# Nanobody substitutions against a viral terminase

The target is a terminase from a viral metagenome, or possibly a single domain of one. The binding site is mostly helical, with some adjoining loop, and mixes hydrophobic and charged side chains. The binder is a 116-residue nanobody, numbered sequentially along its chain. All structures and binding effects here come from evaluating computer models, with nothing measured.

Target sequence: MNKEKTPDVEKEVEKQTEVEDLSSVDIGLDNTAQVEIYAKERFNCAVGYQTLYVRASAVRASVRANKAVGNPEAAEHFGKQLAELERDISHCLRGIKEIDFLCPEAKKRMQEMAKTAK

Starting nanobody: EVQLVESGGGQVETGGSLRLSCQASGSVSSIRAYAWFRQRPGKEREFVATISRPFGFATYGSSVKGRFTISRDNAKSTVYLQMNSLKPEDTAVYYCYALLRRSQSWGQGTQVTVSS

Here is the predicted structure of the unmutated complex.
């Protein structure tokens, strides 16, 4: 059975709130190493989002299944796991949005890396 | 502010292994990612590996993928680089690096020498 498709990480990042805390940050400290590491961290957050989303989908199904059979202890157990996964997903998406603000070149550099990995 | 101190460098023969450590201190909870860079003799500093501090996802440079493993222990604020199947071209000064929310930090470097 095919699982539900993971949402586009770029669209989910757009849904995150504005990065107000970082609006006064001076990002004039550009250098090649910094762009590279922001790009790689951005990639790791994107993979993290996709991995966590798949796991959260499975845990969400377990919550529904246990509610359907009248097992509230198990439904609550998986519900707590789901809440933790959802917080981690939000942190990944928020992290990407912050990187895009601090190092605008990171997204393009990450996409260039993905092309050469094919 | 974050301070980084590397250790574990040394001399090893081709095919050997070494494990580098880097201890972070200061505002360690603000670290987004740890990384290792290296500078080979007469070359520019180059990326080796990076790991997300909170989630542990890692990315490697093409020349070390499959031979090196980056890991971290958040309880000890320490990042590691396990280097296996070492080659003479891996001879370099290895630098620990931390990417913070608004800044970055470098360690002092540790020498790794791989003899033929």
């Amino acid at each position: 059975m095919n699982k539900e498709k993971t949402p586009d990480v770029e669209k989910e990042v757009e849904k995150q709130t504005e990065v107000e805390d970082l609006s006064s940050v001076d990002i004039g400290l550009d250098n090649t190493a910094q762009v590279e590491i922001y790009a790689k961290e951005r990639f790791n957050c994107a993979v993290g989002y996709q991995t966590l989303y798949v796991r959260a989908s499975a845990v969400r199904a377990s919550v529904r299944a246990n509610k359907a059979v009248g097992n509230p202890e198990a439904a609550e157990h998986f519900g707590k796991q789901l809440a933790e996964l959802e917080r981690d997903i939000s942190h990944c998406l928020r992290g990407i949005k912050e990187i895009d603000f601090l190092c605008p070149e990171a997204k393009k550099r990450m996409q260039e890396m993905a092309k050469t990995a094919k | 502010e974050v301070q980084l101190v590397e250790s574990g460098g040394g001399q090893v023969e081709t095919g050997g292994s070494l494990r580098l450590s880097c201890q972070a201190s200061g505002s360690v909870s603000s670290i987004r990612a740890y990384a290792w860079f290296r500078q080979r003799p007469g070359k520019e500093r180059e990326f080796v590996a990076t790991i997300s501090r909170p989630f542990g996802f890692a990315t490697y440079g093409s020349s070390v993928k499959g031979r090196f493993t980056i890991s971290r222990d958040n309880a000890k604020s320490t990042v590691y680089l396990q280097m296996n199947s070492l080659k003479p071209e891996d001879t370099a000064v290895y630098y620990c690096y931390a990417l913070l929310r608004r800044s970055q930090s470098w360690g002092q470097g540790t020498q790794v020498t791989v003899s033929s």

Each design is compared with the baseline, the best design up to that point.

## Isoleucine in place of Phe57, alanine in place of Leu99

Phe57 in CDR2 rests against the target's Asn44 and Gly48, with a backbone hydrogen bond to Asn44. Leu99 in CDR3 covers the target's Ile37 and Tyr38.

The pair brings a large predicted loss and is dropped. The model cannot place this nanobody reliably. Shrinking two hydrophobic side chains probably removes needed packing, though either could be responsible.

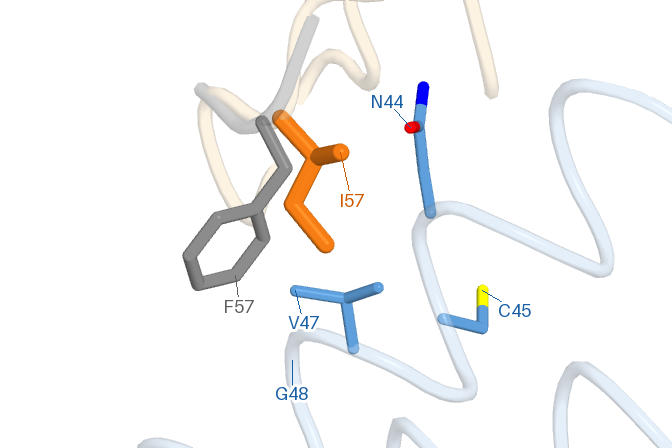
Isoleucine in place of Phe57, overlaid on the earlier pose near target Asn44 and Gly48, with the old side chain gray, the new one orange and target residues blue. The close-ups each come from a single predicted structure, whose polar contacts are dashed; some don't hold up in repeat predictions, and the text doesn't count them.

## Leucine in place of Phe55

Phe55, in CDR2, lies against the target's His91 and Cys92.

This design is predicted to bind more tightly and becomes the baseline. Leucine keeps His91 and exchanges Cys92 for Asp88. Elsewhere, the binder's Arg32, Phe47 and Tyr97 pick up the target's Tyr38, Glu36 and Ala33, respectively. A smaller, more flexible hydrophobic group may let the whole face settle closer.

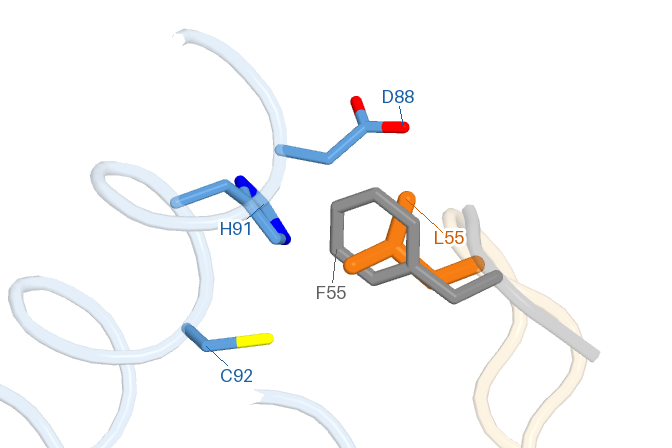
Leucine in place of Phe55, with target Asp88, His91 and Cys92.

## Tyrosine in place of Ala58, serine in place of Arg101

Ala58 in CDR2 only grazes the target's Asn44. Arg101 in CDR3 leans on the target's Leu102 and makes a backbone hydrogen bond to its Tyr38.

The design ranks lower, so the baseline stays. Tyrosine adds no real contact, while serine keeps the backbone bond but loses Leu102. The binder's Arg32 gains a salt bridge to target Glu41, but Ser52 and Phe57 in CDR2 lose their hydrogen bonds to Glu41 and Asn44, which may outweigh it.

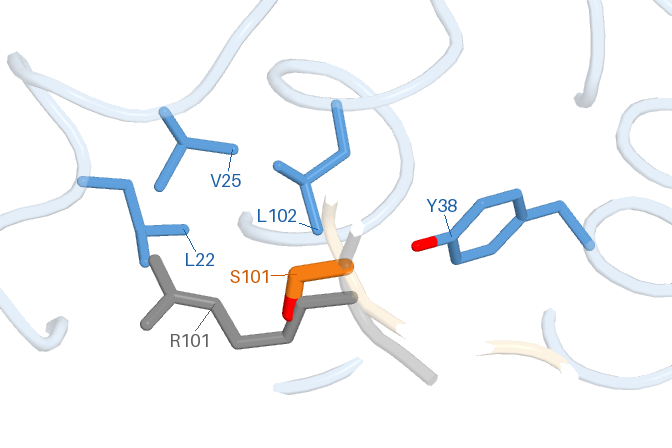
Serine in place of Arg101, with target Tyr38 and Leu102.

## Serine in place of Arg32, aspartate in place of Ser103

Arg32 in CDR1 lies on the target's Tyr38 and forms a salt bridge with its Glu98. Ser103 in CDR3 brushes the target's Gln34.

Together these are expected to hurt badly, and neither is kept. Asp103 makes a backbone hydrogen bond to Gln34, but Ser32 hardly reaches Tyr38 and has no charge to offer Glu98. The missing salt bridge is a plausible cause, although this pair cannot establish it.

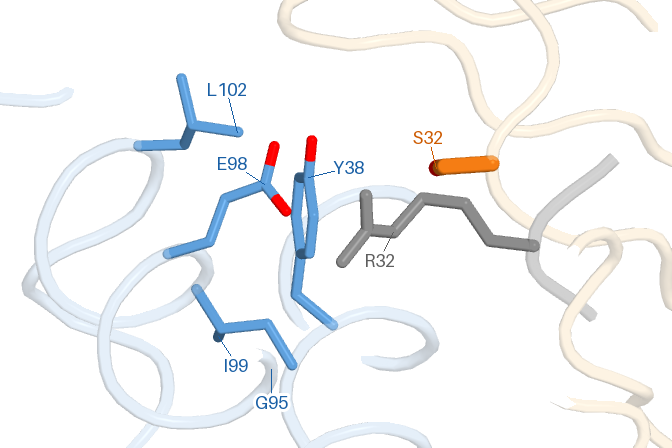
Serine in place of Arg32, with target Tyr38 and Glu98.

## Alanine in place of Pro54, glutamine in place of Arg102

Pro54 in CDR2 sits against the target's His91. Arg102 in CDR3 skims the target's Val25, Ile27 and Gln34.

The result is a predicted gain, and both substitutions enter the baseline. Alanine retains His91, and glutamine settles onto Val25. The shorter, neutral side chain may suit that hydrophobic loop residue, or removing proline may relax CDR2.

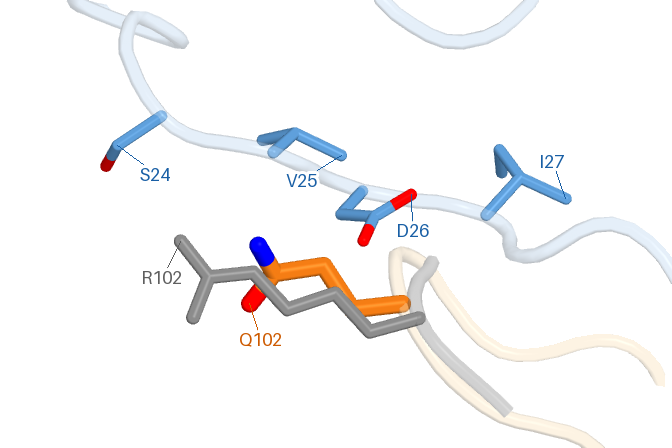
Glutamine in place of Arg102, with the target loop from Ser24 to Ile27.

## Leucine in place of Ala58

The binder's Ala58 still has only marginal contact with the target's Asn44.

Predicted binding is essentially unchanged, and alanine stays. Leucine engages Asn44 no better, suggesting that this side chain points away from the interface. The neighboring Phe57 gains the target's Cys92 but gives up Leu52 and the backbone bond to Asn44.

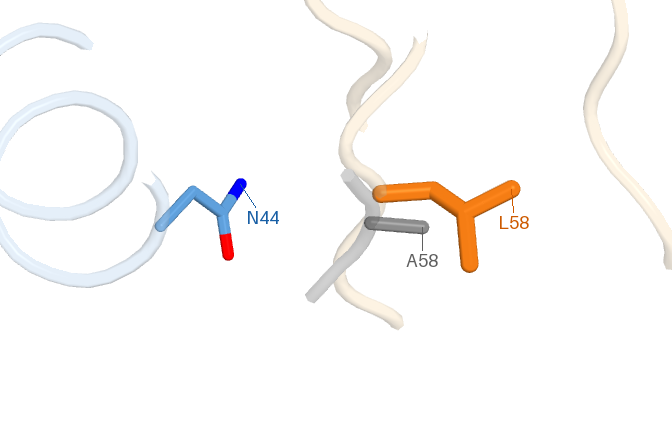
Leucine in place of Ala58, with target Asn44.

## Valine in place of Thr59, leucine in place of Gln104

Thr59 in CDR2 hydrogen-bonds to the target's Asn44, and Gln104 in CDR3 rests on the target's Gln34.

This design ranks far lower and is set aside. Valine trades the hydrogen bond for contact with the target's Lys40 and Phe43, and leucine touches its Gln34 and Ile37. However, the binder's Phe47, Phe57 and Trp106 lose the target's Ile37, Leu52 and Ala33, respectively. The new hydrophobic contacts may come at the cost of the wider fit.

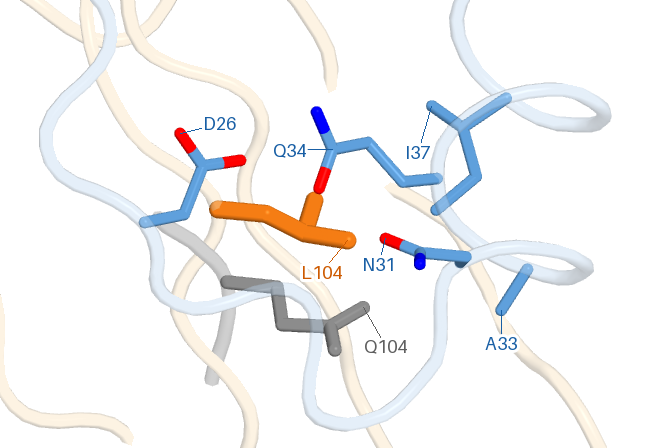
Leucine in place of Gln104, with target Ala33, Gln34 and Ile37.

## Tyrosine in place of Thr59, glycine in place of Ser103

In the baseline, Thr59 has its hydrogen bond to the target's Asn44, while Ser103 makes only glancing contact with the target's Gln34.

The combination is expected to help and becomes the baseline. Tyrosine spans the target's Lys40, Phe43 and Met113, and glycine stays at the fringe of Gln34. The binder's Phe57 gains target Cys92, while Arg32, Leu100 and Arg101 lose packing or backbone bonds with target Tyr38. The ring's broad hydrophobic contact may repay the lost bonds, though glycine's flexibility could also contribute.

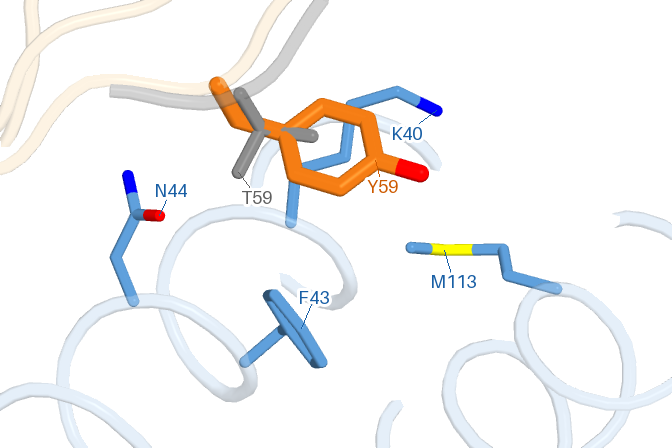
Tyrosine in place of Thr59, with target Lys40, Phe43, Asn44 and Met113.

## Leucine in place of Arg32

The binder's Arg32 now lies along the target's Glu41 and Ile99, still paired with Glu98.

Binding is predicted to be much weaker, so arginine stays. No dependable pose emerges. Leucine is hydrophobic but lacks arginine's reach and charge. Like the earlier serine, it cannot pair with Glu98, which suggests that this acidic patch needs a positive partner.

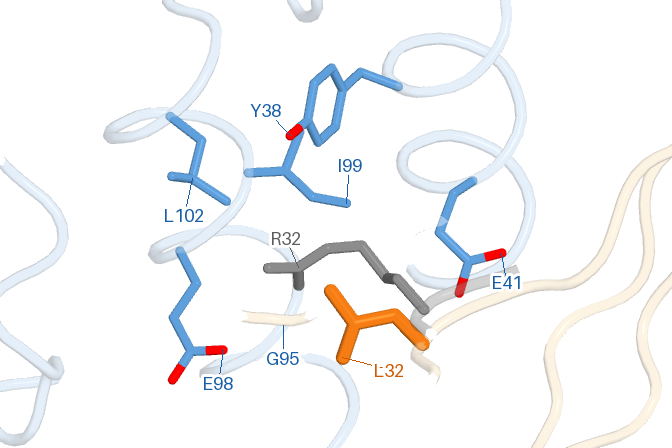
Leucine in place of Arg32, with target Glu41, Glu98 and Ile99.

## Valine in place of Leu100, lysine in place of Gln104

Both positions are in CDR3, where Leu100 just brushes the target's Tyr38 and Gln104 contacts the target's Gln34.

A large predicted loss leaves the baseline as it is. Valine only skims Gln34 and Tyr38, and lysine leaves Gln34 for the target's Leu29. Like leucine before it, lysine may be a poor substitute for a neutral polar group here, but valine could equally be responsible.

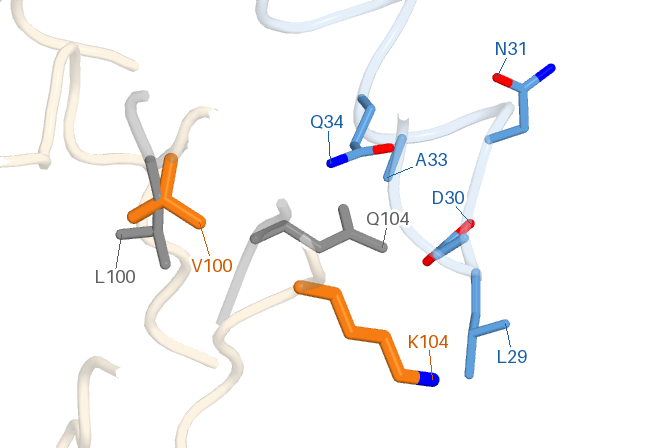
Lysine in place of Gln104 and valine in place of Leu100, with target Leu29, Ala33 and Gln34.

## Serine in place of Arg101, proline in place of Gly103

In CDR3, Arg101 now forms a salt bridge with Glu20 in a target loop, and Gly103 sits at the edge of the target's Gln34.

The design ranks much lower and is not carried forward. Neither new residue holds a lasting contact. Other contacts shift, and the binder's Gln104 leaves Gln34. Losing the charge pair could explain this, as could stiffening the loop with proline.

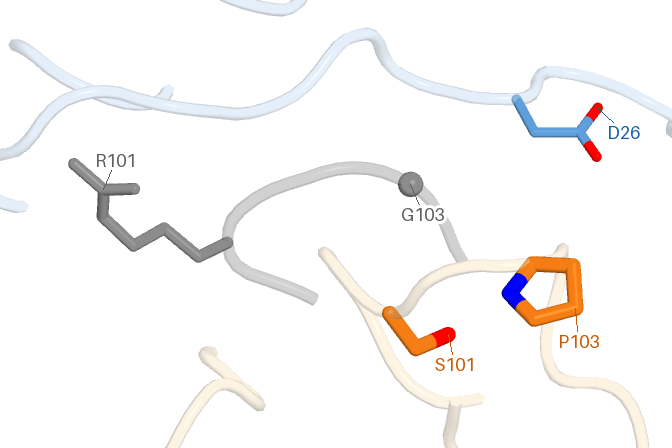
Serine in place of Arg101 and proline in place of Gly103 near target Asp26, with the old binder overlaid on the new pose.

## Valine in place of Tyr97

Tyr97, at the base of CDR3, covers the target's Ala33 and Ile37.

This substitution is expected to hurt considerably, and tyrosine is retained. Valine reaches only Ile37, while the binder's Phe47 and Phe57 lose the target's Ile37 and Cys92, respectively. A large ring seems necessary to fill the space over this hydrophobic stretch of helix.

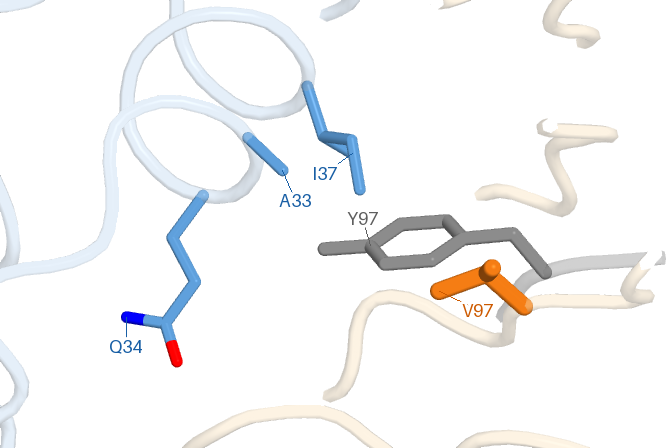
Valine in place of Tyr97, with target Ala33, Gln34 and Ile37.

## Glutamine in place of Thr50, histidine in place of Ala58

In CDR2, Thr50 sits against the target's Lys40, and Ala58 is barely within reach of the target's Asn44.

The pair is predicted to bind far more weakly and is dropped. Its position on the target is uncertain. Since position 58 tolerates leucine, crowding by the longer glutamine is a reasonable guess, but histidine is not ruled out.

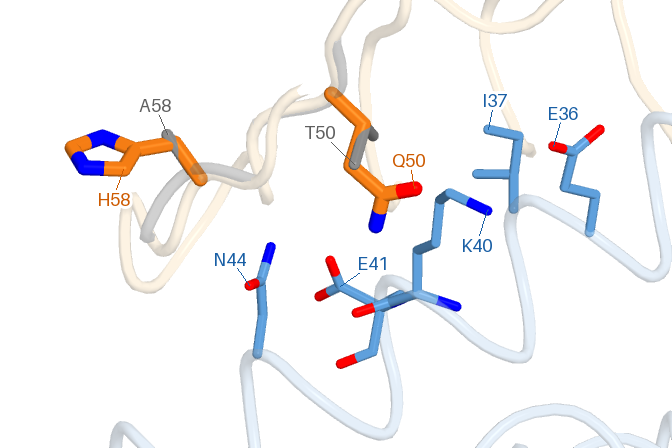
Glutamine in place of Thr50 and histidine in place of Ala58, overlaid on the earlier pose near target Ile37, Lys40 and Asn44.

## Glutamine in place of Ala54, methionine in place of Arg101

The binder's Ala54 touches the target's His91, and Arg101 pairs with the target's Glu20.

The predicted loss is large, and the baseline stands. The model finds no convincing placement. Methionine keeps much of arginine's length without its charge, and glutamine may be too bulky beside His91, so either could disturb the fit.

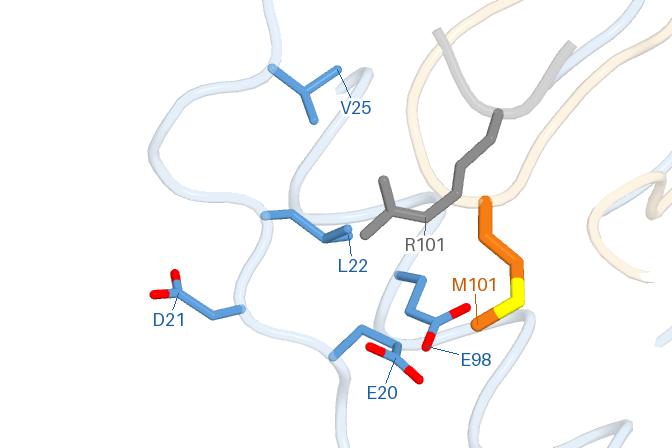
Methionine in place of Arg101, with target Glu20, Leu22 and Val25.

## Tyrosine in place of Phe57, leucine in place of Gln104

The binder's Phe57 nestles against the target's Asn44, Gly48 and Cys92, with its backbone bonded to Asn44. Gln104 lies on the target's Gln34.

This design falls far below the baseline in rank and is discarded. It has no reliable pose. The added hydroxyl may not fit between the target's helices, but Leu104 also appears in an earlier large predicted loss, so the cause remains open.

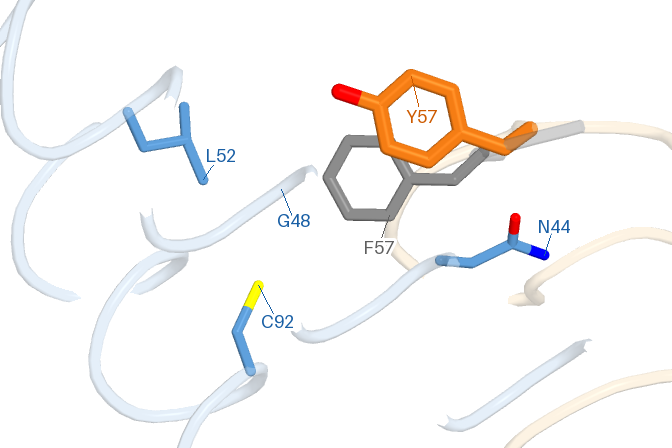
Tyrosine in place of Phe57, with target Asn44, Gly48, Leu52 and Cys92.

## Alanine in place of Leu100

Leu100 in CDR3 has only faint contact with the target's Tyr38.

Binding is expected to be much weaker, and leucine stays. Alanine makes no persistent contact, and the binder's Phe57 loses target Cys92. These small changes do not explain so large an effect. Leucine may support the shape of CDR3, which would also fit the result with valine.

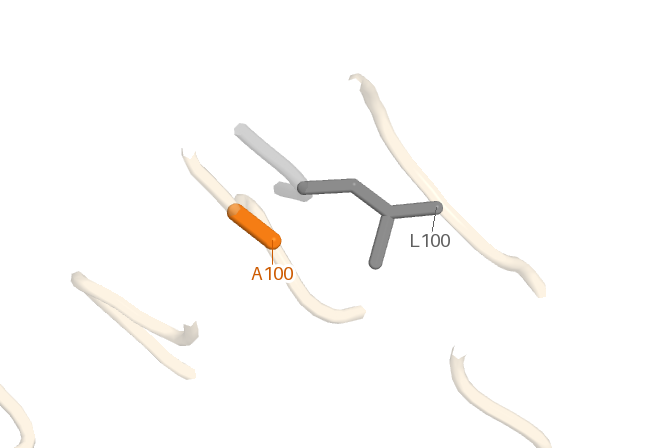
Alanine in place of Leu100, with no target residue near enough to draw.

## The resulting nanobody

The best design carries Ala54, Leu55, Tyr59, Gln102 and Gly103. It ranks far higher than the starting nanobody, and its interface is predicted with confidence.

Final sequence: EVQLVESGGGQVETGGSLRLSCQASGSVSSIRAYAWFRQRPGKEREFVATISRALGFAYYGSSVKGRFTISRDNAKSTVYLQMNSLKPEDTAVYYCYALLRQGQSWGQGTQVTVSS

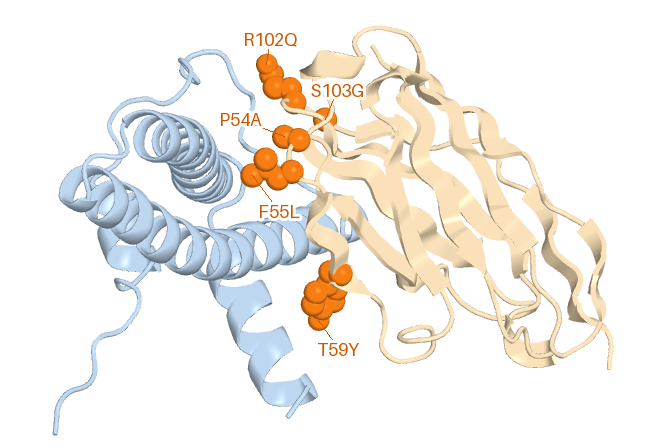
The final complex, with the target pale blue, the binder pale orange and the side chains that differ from the start as orange spheres.

## What this target wants from a binder

The predictions favor broad hydrophobic coverage of the target helix bearing Ala33, Ile37 and Lys40, supplied by the binder's Phe37, Phe47, Tyr97, Leu99 and Trp106. They also favor a long, positive side chain at binder position 32, facing target Glu98. Arg32, Tyr97 and Leu100 each suffer a large predicted loss when replaced alone.

In CDR2, leucine is preferred to phenylalanine at 55, beside target His91, and Ser52 hydrogen-bonds to target Glu41. Evidence from paired substitutions is less certain. It favors compact residues at 50 and 54, phenylalanine at 57, and tyrosine at 59 over target Phe43 and Met113. In CDR3, it favors Arg101 facing target Glu20, a flexible Gly103, and neutral glutamines at 102 and 104 against target Val25 and Gln34.

The models argue against removing the charge at 32 or 101, shrinking the hydrophobic residues of CDR3, or adding bulk at 58 in search of contacts. A residue that scarcely meets the target, such as Leu100, is not necessarily free to change.